# Reading a minibinder interface with ribonuclease VapC

The target was ribonuclease VapC: MRPSRPTRARRHWLGRQSPQNAARAVSQTVIVVDTSVWVEFFRRRDHPVVTTLKALIGRGAELATTEAVLMEVFAGASSAEDLARIRSQLVALPILRLEGLADFEHAAQIYRTCRGAGNTIRSHVDCLIAVPVIRHGASLLHNDRDFETIARYSSLKVERP

The starting minibinder was: MLTEEEIEEIVERYLKQSIEQLKGIIPMLEFILENSSDSDSEEDMEGIRRILKVAKEKLREVE

The predicted pose of the binder on its target:
Amino acid sequence: MRPSRPTRARRHWLGRQSPQNAARAVSQTVIVVDTSVWVEFFRRRDHPVVTTLKALIGRGAELATTEAVLMEVFAGASSAEDLARIRSQLVALPILRLEGLADFEHAAQIYRTCRGAGNTIRSHVDCLIAVPVIRHGASLLHNDRDFETIARYSSLKVERP
Amino acid sequence: MLTEEEIEEIVERYLKQSIEQLKGIIPMLEFILENSSDSDSEEDMEGIRRILKVAKEKLREVE
């Protein structure tokens, strides 16, 4: 049996600091933007949540979307021309995907937990949005009070304007 | 305020995912600038203008 020598690890510990650790400590890096924000944004509303979205973009925040958010935004487009324009902008974002039946079961459990606490979520889709956000350790920018309820009864993190 | 190096890193992040993502962010940034309001800080709008400028420059280099 050859003896194990911890020589490489010891030398590296003796006075090196990793710049990546400092950068990682600075910020939360991925923010999912909910349908309720995109609706205000594309309607050109002067709303605090839209101001927050613009600020995040101007500061270089990493944004993402989900399949359920895309479905809701696309379904709400007022014309084929608006749909094409909206689609071209939103598919530019990384998509945090639902991954099989387990994610649907997780969404159902979030819904049931909220209901059991006396808070019926108005849309099951909100629970489906929350799941990939939670699994990726991301946060959610929203304009829908149901996400505050979901965050209270799950590990969903929400952005504060 | 973002540095020039940080601006380039942001644009490279979009390009490294795909040229389609770089192409898609440009009209989003343009939409923001066309619909800015008094509620938007000048510093954040300048950040958007600088990101847009570099994104357009990078797109020309790779097309």
């Amino acid at each position: 049996m050859r003896p194990s020598r911890p020589t490489r690890a010891r030398r590296h510990w003796l006075g090196r600091q990793s710049p990546q650790n400092a950068a990682r400590a600075v910020s939360q890096t991925v923010i999912v933007v909910d349908t309720s924000v995109w609706v205000e944004f594309f309607r050109r509303r002067d709303h605090p949540v839209v101001t927050t979205l613009k600020a995040l973009i101007g500061r270089g925040a990493e944004l993402a979307t989900t399949e359920a958010v895309l479905m809701e935004v696309f379904a709400g487009a007022s014309s084929a021309e608006d749909l094409a324009r909206i689609r071209s902008q939103l598919v530019a974002l990384p998509i945090l995907r639902l991954e099989g039946l387990a994610d649907f079961e997780h969404a159902a459990q979030i819904y049931r937990t909220c209901r059991g606490a006396g808070n019926t979520i108005r849309s099951h889709v909100d629970c489906l949005i929350a799941v990939p956000v939670i699994r990726h350790g991301a946060s959610l920018l929203h304009n829908d009070r149901d996400f505050e309820t979901i965050a209270r009864y799950s590990s969903l993190k929400v952005e504060r304007p | 305020m973002l540095t020039e190096e940080e601006i380039e890193e942001i644009v490279e992040r979009y390009l490294k995912q795909s040229i389609e993502q770089l192409k898609g962010i440009i009209p989003m940034l343009e939409f923001i600038l066309e619909n800015s309001s008094d509620s938007d800080s000048e510093e954040d709008m300048e950040g958007i203008r600088r990101i847009l400028k570099v994104a357009k420059e990078k797109l020309r280099e790779v097309e």

All structures and effects described here came from computation, and none was measured by experiment.

## The central helix and its neighbours

Step 1 made the binder changes P27K and I48V, and the predicted interaction with the target benefited. In helix 2, Pro27 had rested against target Gln89, whereas Lys27 lay against Ser88. In helix 3, Ile48 had met target Lys54, Ile57 and Gly58, while the shorter valine only grazed Lys54 and Gly58. Binder Met28 also reached target Phe41, and binder Asn35 lost its hydrogen bond to target Arg44. Removing a proline may have steadied helix 2, although neither change was tested alone. This variant became the reference, the design on which further changes were made.

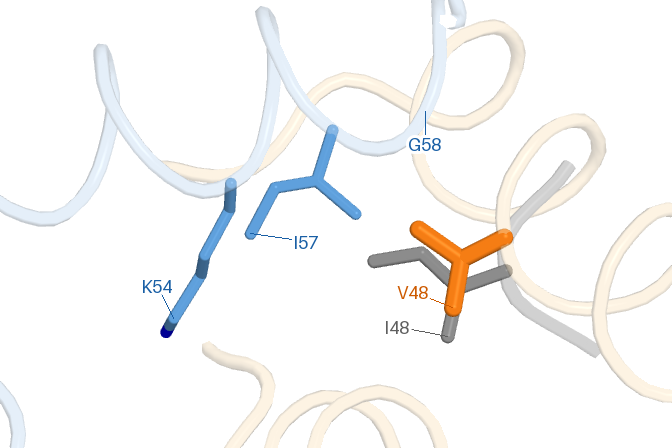
I48V beside target Lys54, Ile57 and Gly58, with the old side chain in gray, the new one in orange and target residues in blue. These views use one predicted model apiece and draw its polar contacts as dashes; a bond that most other predictions lack is treated as absent in the text.

Step 2 combined E6Q with F31Y, and the predicted consequence was preserved binding. Binder Phe31 had nestled among target Phe41, Phe42, Arg44 and Gln89. Tyrosine gave up Arg44 but kept the others and hydrogen-bonded to the backbone of both phenylalanines, perhaps only repaying the cost of taking its hydroxyl out of water. In helix 1, Gln6 lost the glutamate's faint contact with target Arg24 and Ala25. The reference stayed.

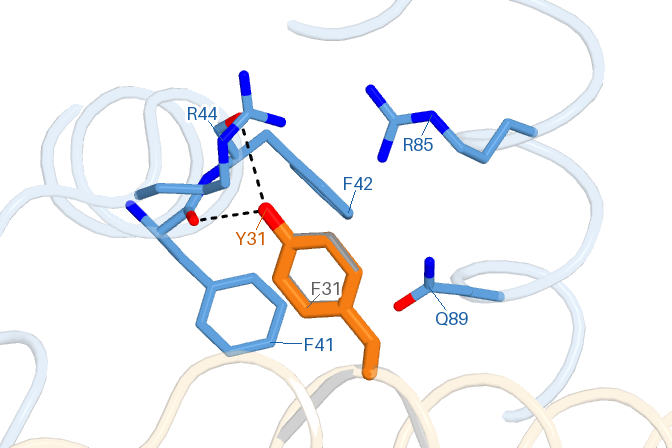
F31Y near target Phe41, Phe42, Arg44 and Gln89, with the old binder laid onto the new pose.

Taken together, L2I and F31M in step 3 appeared to disfavor predicted binding. Binder Met31 still met target Phe41, Phe42 and Arg44 but no longer Gln89, and Ile2, near the binder's N terminus, only brushed target Arg59, where leucine had packed. New contacts from binder Lys27 to target Ser88 and Gln89 did not compensate. A flat ring may suit this aromatic patch better than a flexible chain, but either change could have been responsible, and both were dropped.

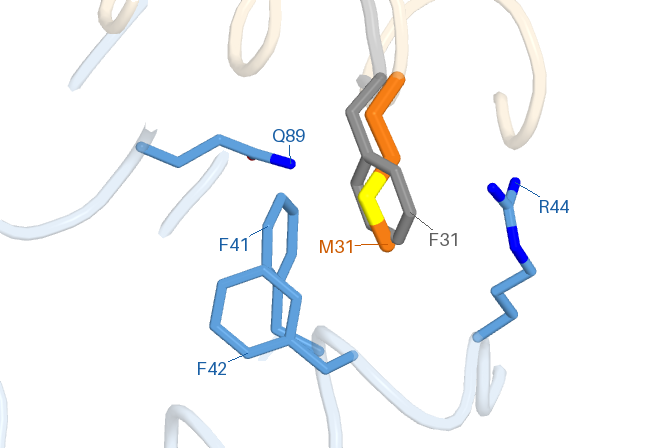
F31M among target Phe41, Phe42, Arg44 and Gln89.

## The hydrophobic core and its charged rim

In step 4, with I32E and D44Y, the modelled interaction suffered badly. Ile32 in binder helix 2 had lain against target Phe41, Lys54 and Ile57; glutamate kept only Phe41 and formed a salt bridge with target Arg44. In helix 3, binder Asp44 had touched target Ala55 and paired with Arg59, whereas tyrosine lay on Lys54, Ile57 and Gly58. Binder Met28 and Phe31 both lost target Phe41. A charge in a greasy patch and a broken ion pair were both plausible causes, and the variant was discarded.

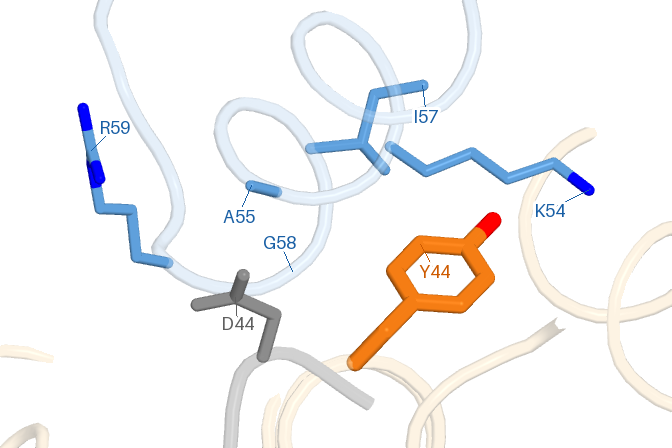
D44Y with target Lys54, Ala55, Ile57, Gly58 and Arg59.

Step 5 introduced E5F and D40L, with preserved binding as the computed result. Binder position 5 had no steady target contact with either side chain. In the loop after helix 2, Leu40 gave up the aspartate's salt bridge to target Lys54 but still leaned on that lysine and added Ala55. Binder Ser37 lost its hydrogen bond to target Asp46, and binder Met45 lost target Lys54. Nonpolar packing may have offset these losses. The reference was unchanged.

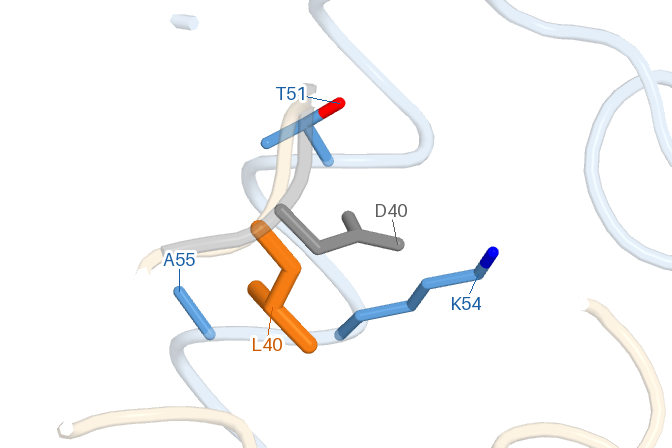
D40L with target Thr51, Lys54 and Ala55.

As a pair, M28G and D44Q in step 6 appeared to disfavor predicted binding strongly. Binder Met28 had reached target Trp38, Phe41 and Gln89, while glycine scarcely met Gln89. Binder Gln44 kept target Ala55 but lost the salt bridge to Arg59. Glycine probably left a hollow and loosened helix 2. As in step 4, however, a core residue and Asp44 were replaced together, so their shares could not be separated. Neither change was kept.

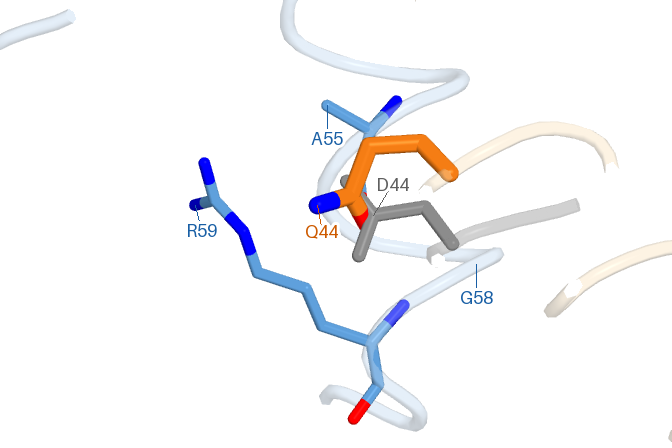
D44Q with target Ala55, Gly58 and Arg59.

## Around the loop between helices 2 and 3

Step 7 made I10V and S39K, and the predicted interaction was essentially unaffected. In helix 1, valine sat on target Gly60 as isoleucine had. In the loop, the hydrogen bond from binder Ser39 to target Asp46 became a salt bridge from lysine. Ion pairs exposed to water often add little, which may explain the even trade. The reference stood.

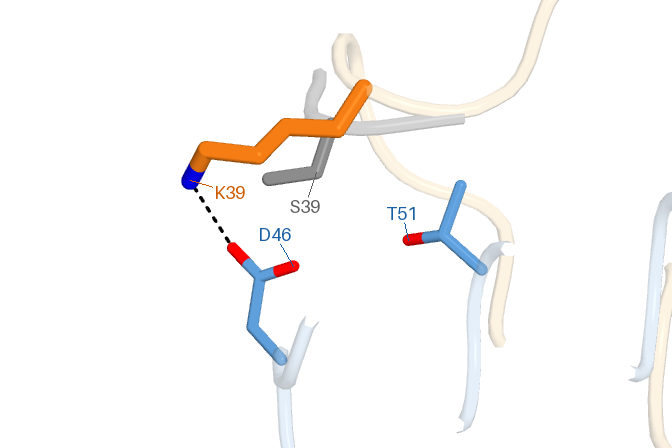
S39K with target Asp46 and Thr51.

For N35F and V48I in step 8, the expected consequence was preserved binding. At the end of helix 2, Phe35 kept the asparagine's contact with target Arg44 and its backbone hydrogen bond to Lys54, and spread over Phe41, Val50 and Lys54. Binder Ile48 recovered its original packing, and binder Glu34 paired with target Arg44, while binder Met45 lost target Lys54. The broader contact did not translate into a better design, and the pair was not adopted.

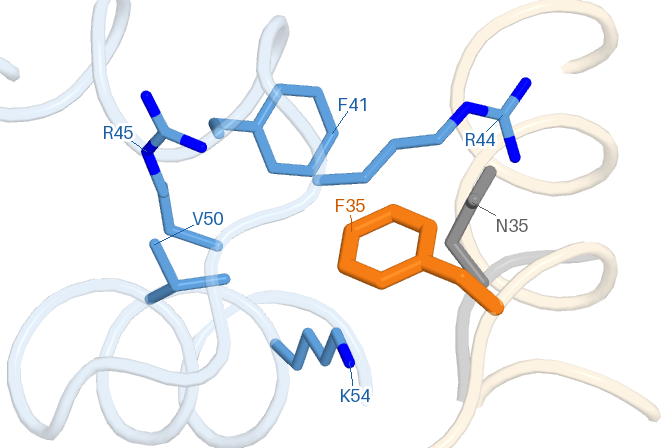
N35F with target Phe41, Arg44, Val50 and Lys54.

Taken together, E6Q and S37R in step 9 appeared to favor predicted binding. Binder Ser37 had hydrogen-bonded to target Asp46; the longer arginine lay against Asp46 and hydrogen-bonded to the backbone of target Arg44. Binder Asn35 also regained its hydrogen bond to that residue. Binder Gln6 made no steady contact and had been part of the neutral step 2, so Arg37 was the likelier contributor, though it was never tested alone. Both changes entered the new reference.

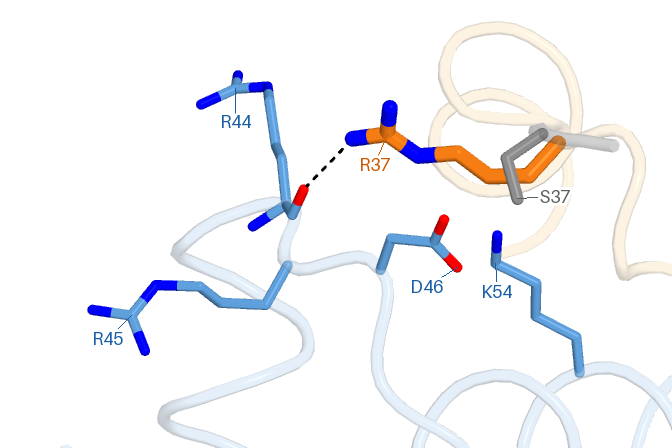
S37R with target Arg44, Arg45, Asp46 and Lys54.

## The flanking helices

With I10V and Q17Y in step 10, the modelled interaction suffered. Both sat in helix 1: Val10 kept target Gly60 and added Val26, and Tyr17 reached target Pro94, where glutamine had made no lasting contact. Binder Arg13 gained a hydrogen bond to the backbone of target Ala61, but binder Phe31 lost target Gln89. Since I10V had been tolerated in step 7, suspicion fell on the tyrosine. The reference was retained.

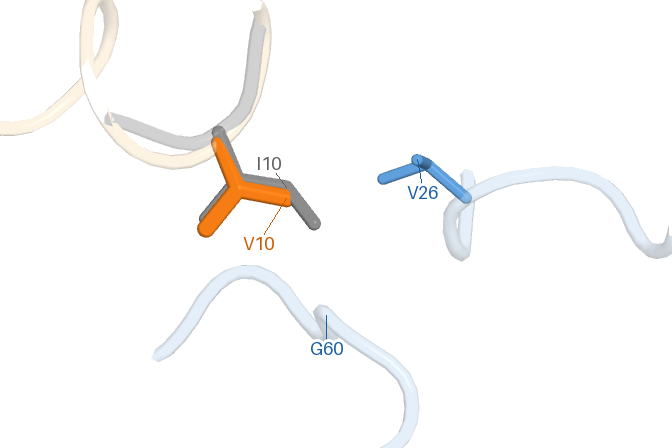
I10V with target Val26 and Gly60, with the old binder laid onto the new pose.

Step 11 paired Q17Y with E63Q, and the predicted consequence was weakened binding. The binder's C-terminal residue had no steady target contact before or after. Again Tyr17 met target Pro94, and again binder Phe31 lost target Gln89. The repetition implicated Q17Y, perhaps because a bulky contact at the edge shifted the central helix. This pair was also set aside.

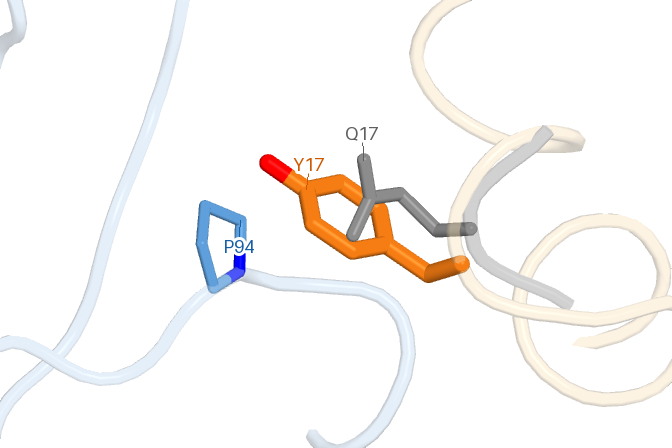
Q17Y beside target Pro94.

In combination, V48N and I51T in step 12 appeared to disfavor predicted binding sharply. These helix 3 residues only skimmed the target around Gly58, before and after, so their direct contacts explained little. Farther away, binder Leu2, Arg13 and Tyr14 lost target Arg59, Glu62 and Ala92, respectively, while other contacts formed. The more polar side chains may have disturbed the packing between the binder's own helices. Neither was carried forward.

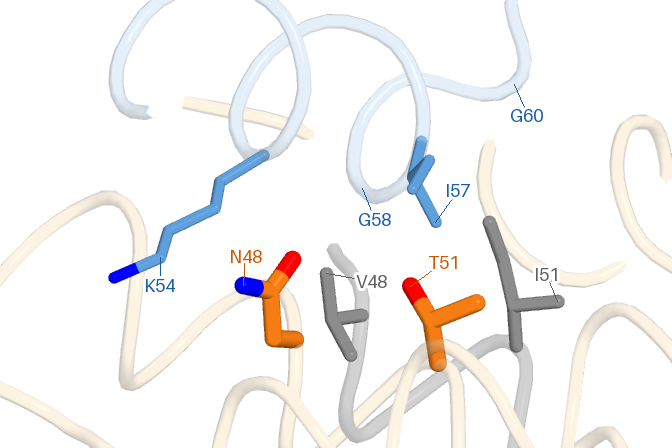
V48N and I51T with target Lys54, Ile57, Gly58 and Gly60.

Step 13 made E9Q and S36A, and the computed interaction was about the same. Binder position 9 in helix 1 had no steady partner, and loop position 36 only brushed target Lys54 as either serine or alanine. Both seemed peripheral, and the reference stayed.

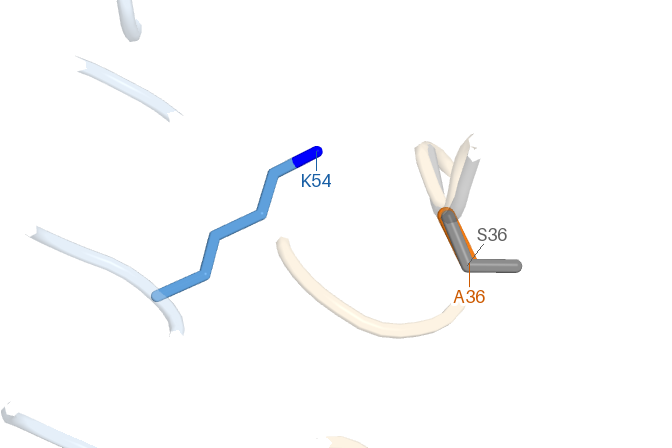
S36A beside target Lys54.

## The N-terminal segment and the face of helix 2

For L2W and G24L in step 14, the predicted consequence was greatly weakened binding. Binder Trp2 kept target Arg59 and added Ala22 and Ala25. In helix 2, Gly24 had lightly touched target Ser88, Gln89, Val91 and Ala92, whereas leucine pressed on Gln89, Ala92 and Leu93. Binder Tyr14 and Gln21 both lost target Ala92, with Tyr14 moving to target Gly60 and Ala61. Leucine may have wedged apart surfaces that glycine let approach, though the tryptophan could not be cleared. Both were dropped.

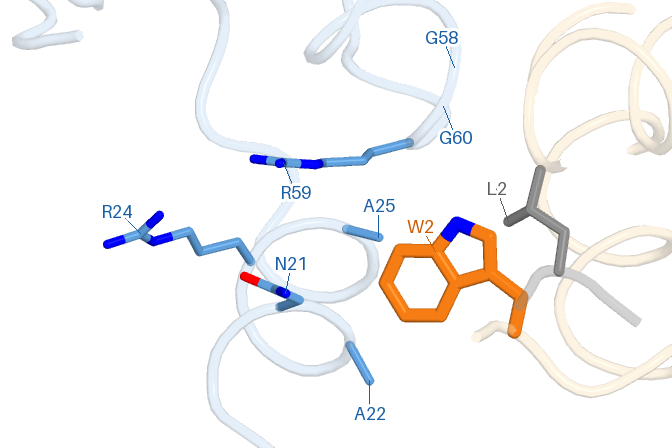
L2W with target Ala22, Ala25, Arg59 and their neighbours.

Taken together, I10R and N35T in step 15 appeared to disfavor modelled binding. Binder Arg10 lost the isoleucine's seat on target Gly60, and nearby binder Leu2, Arg13 and Tyr14 lost contacts too. Binder Thr35 still lay against target Arg44 but exchanged its hydrogen bond there for one to target Lys54. The pattern suggested a loosened helix 1, without excluding a cost from threonine. The reference held.

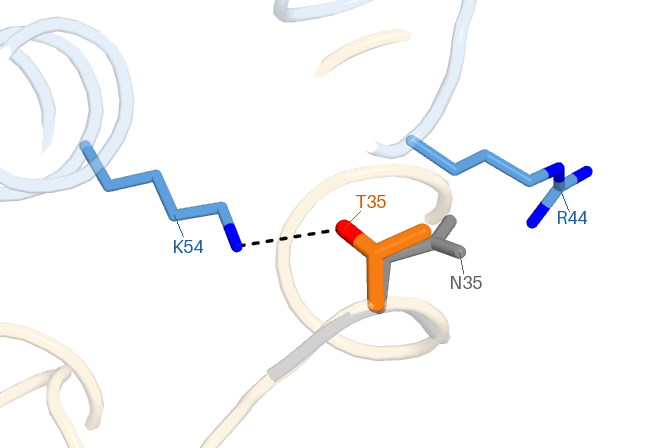
N35T with target Arg44 and Lys54.

In step 16, with Y14E and M28N, the predicted interaction suffered severely. Binder Tyr14 had rested on target Ala92, and binder Met28 on target Trp38, Phe41, Ile57 and Gln89. The variant could not be placed reliably on the target, so its contacts were unknown. Losing so much nonpolar surface was a plausible cause, in keeping with step 6, and the variant was rejected.

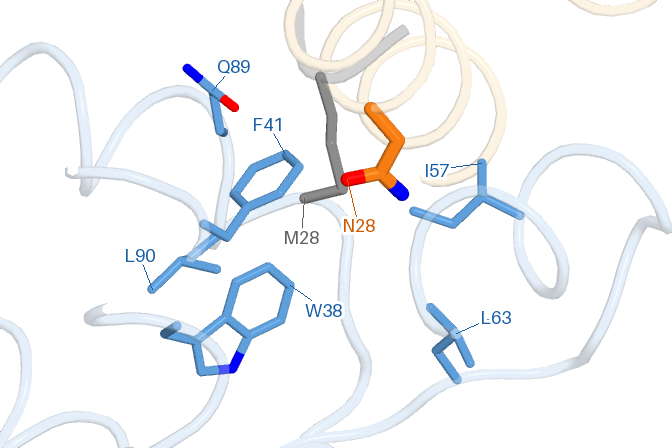
M28N near target Trp38, Phe41, Ile57 and Gln89, with the variant laid onto the earlier design's pose.

## The whole interface

The best design was the reference from step 9, carrying E6Q, P27K, S37R and I48V. It was predicted to bind far better than the starting design, with a confidently modelled interface.

Its sequence was: MLTEEQIEEIVERYLKQSIEQLKGIIKMLEFILENSRDSDSEEDMEGVRRILKVAKEKLREVE

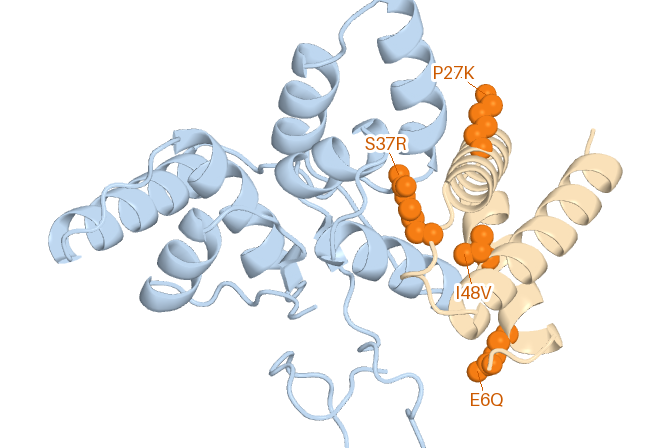
The final complex, with the target in pale blue, the binder in pale orange and the side chains that differ from the start as orange spheres.

The predictions favored a nonpolar face on binder helix 2, laid across target Trp38, Phe41, Phe42 and Ile57: a long hydrophobic side chain at 28, an aromatic ring at 31 and an aliphatic residue at 32. The better designs also had lysine in place of proline at 27 and kept glycine at 24. Flanking support came from binder Leu2, Tyr14 and Ile51, with either isoleucine or valine at 10 and 48.

At the rim, the predictions favored binder Arg37 reaching the backbone of target Arg44, and binder Asp44 paired with target Arg59, while binder positions 36, 39 and 40 accepted substitutions. They disfavored variants that put polar or charged residues into the hydrophobic positions, or added bulk at 17 or 24. Because changes always came in pairs, these preferences remained inferences about individual residues, and extra contact alone was no guarantee of better predicted binding.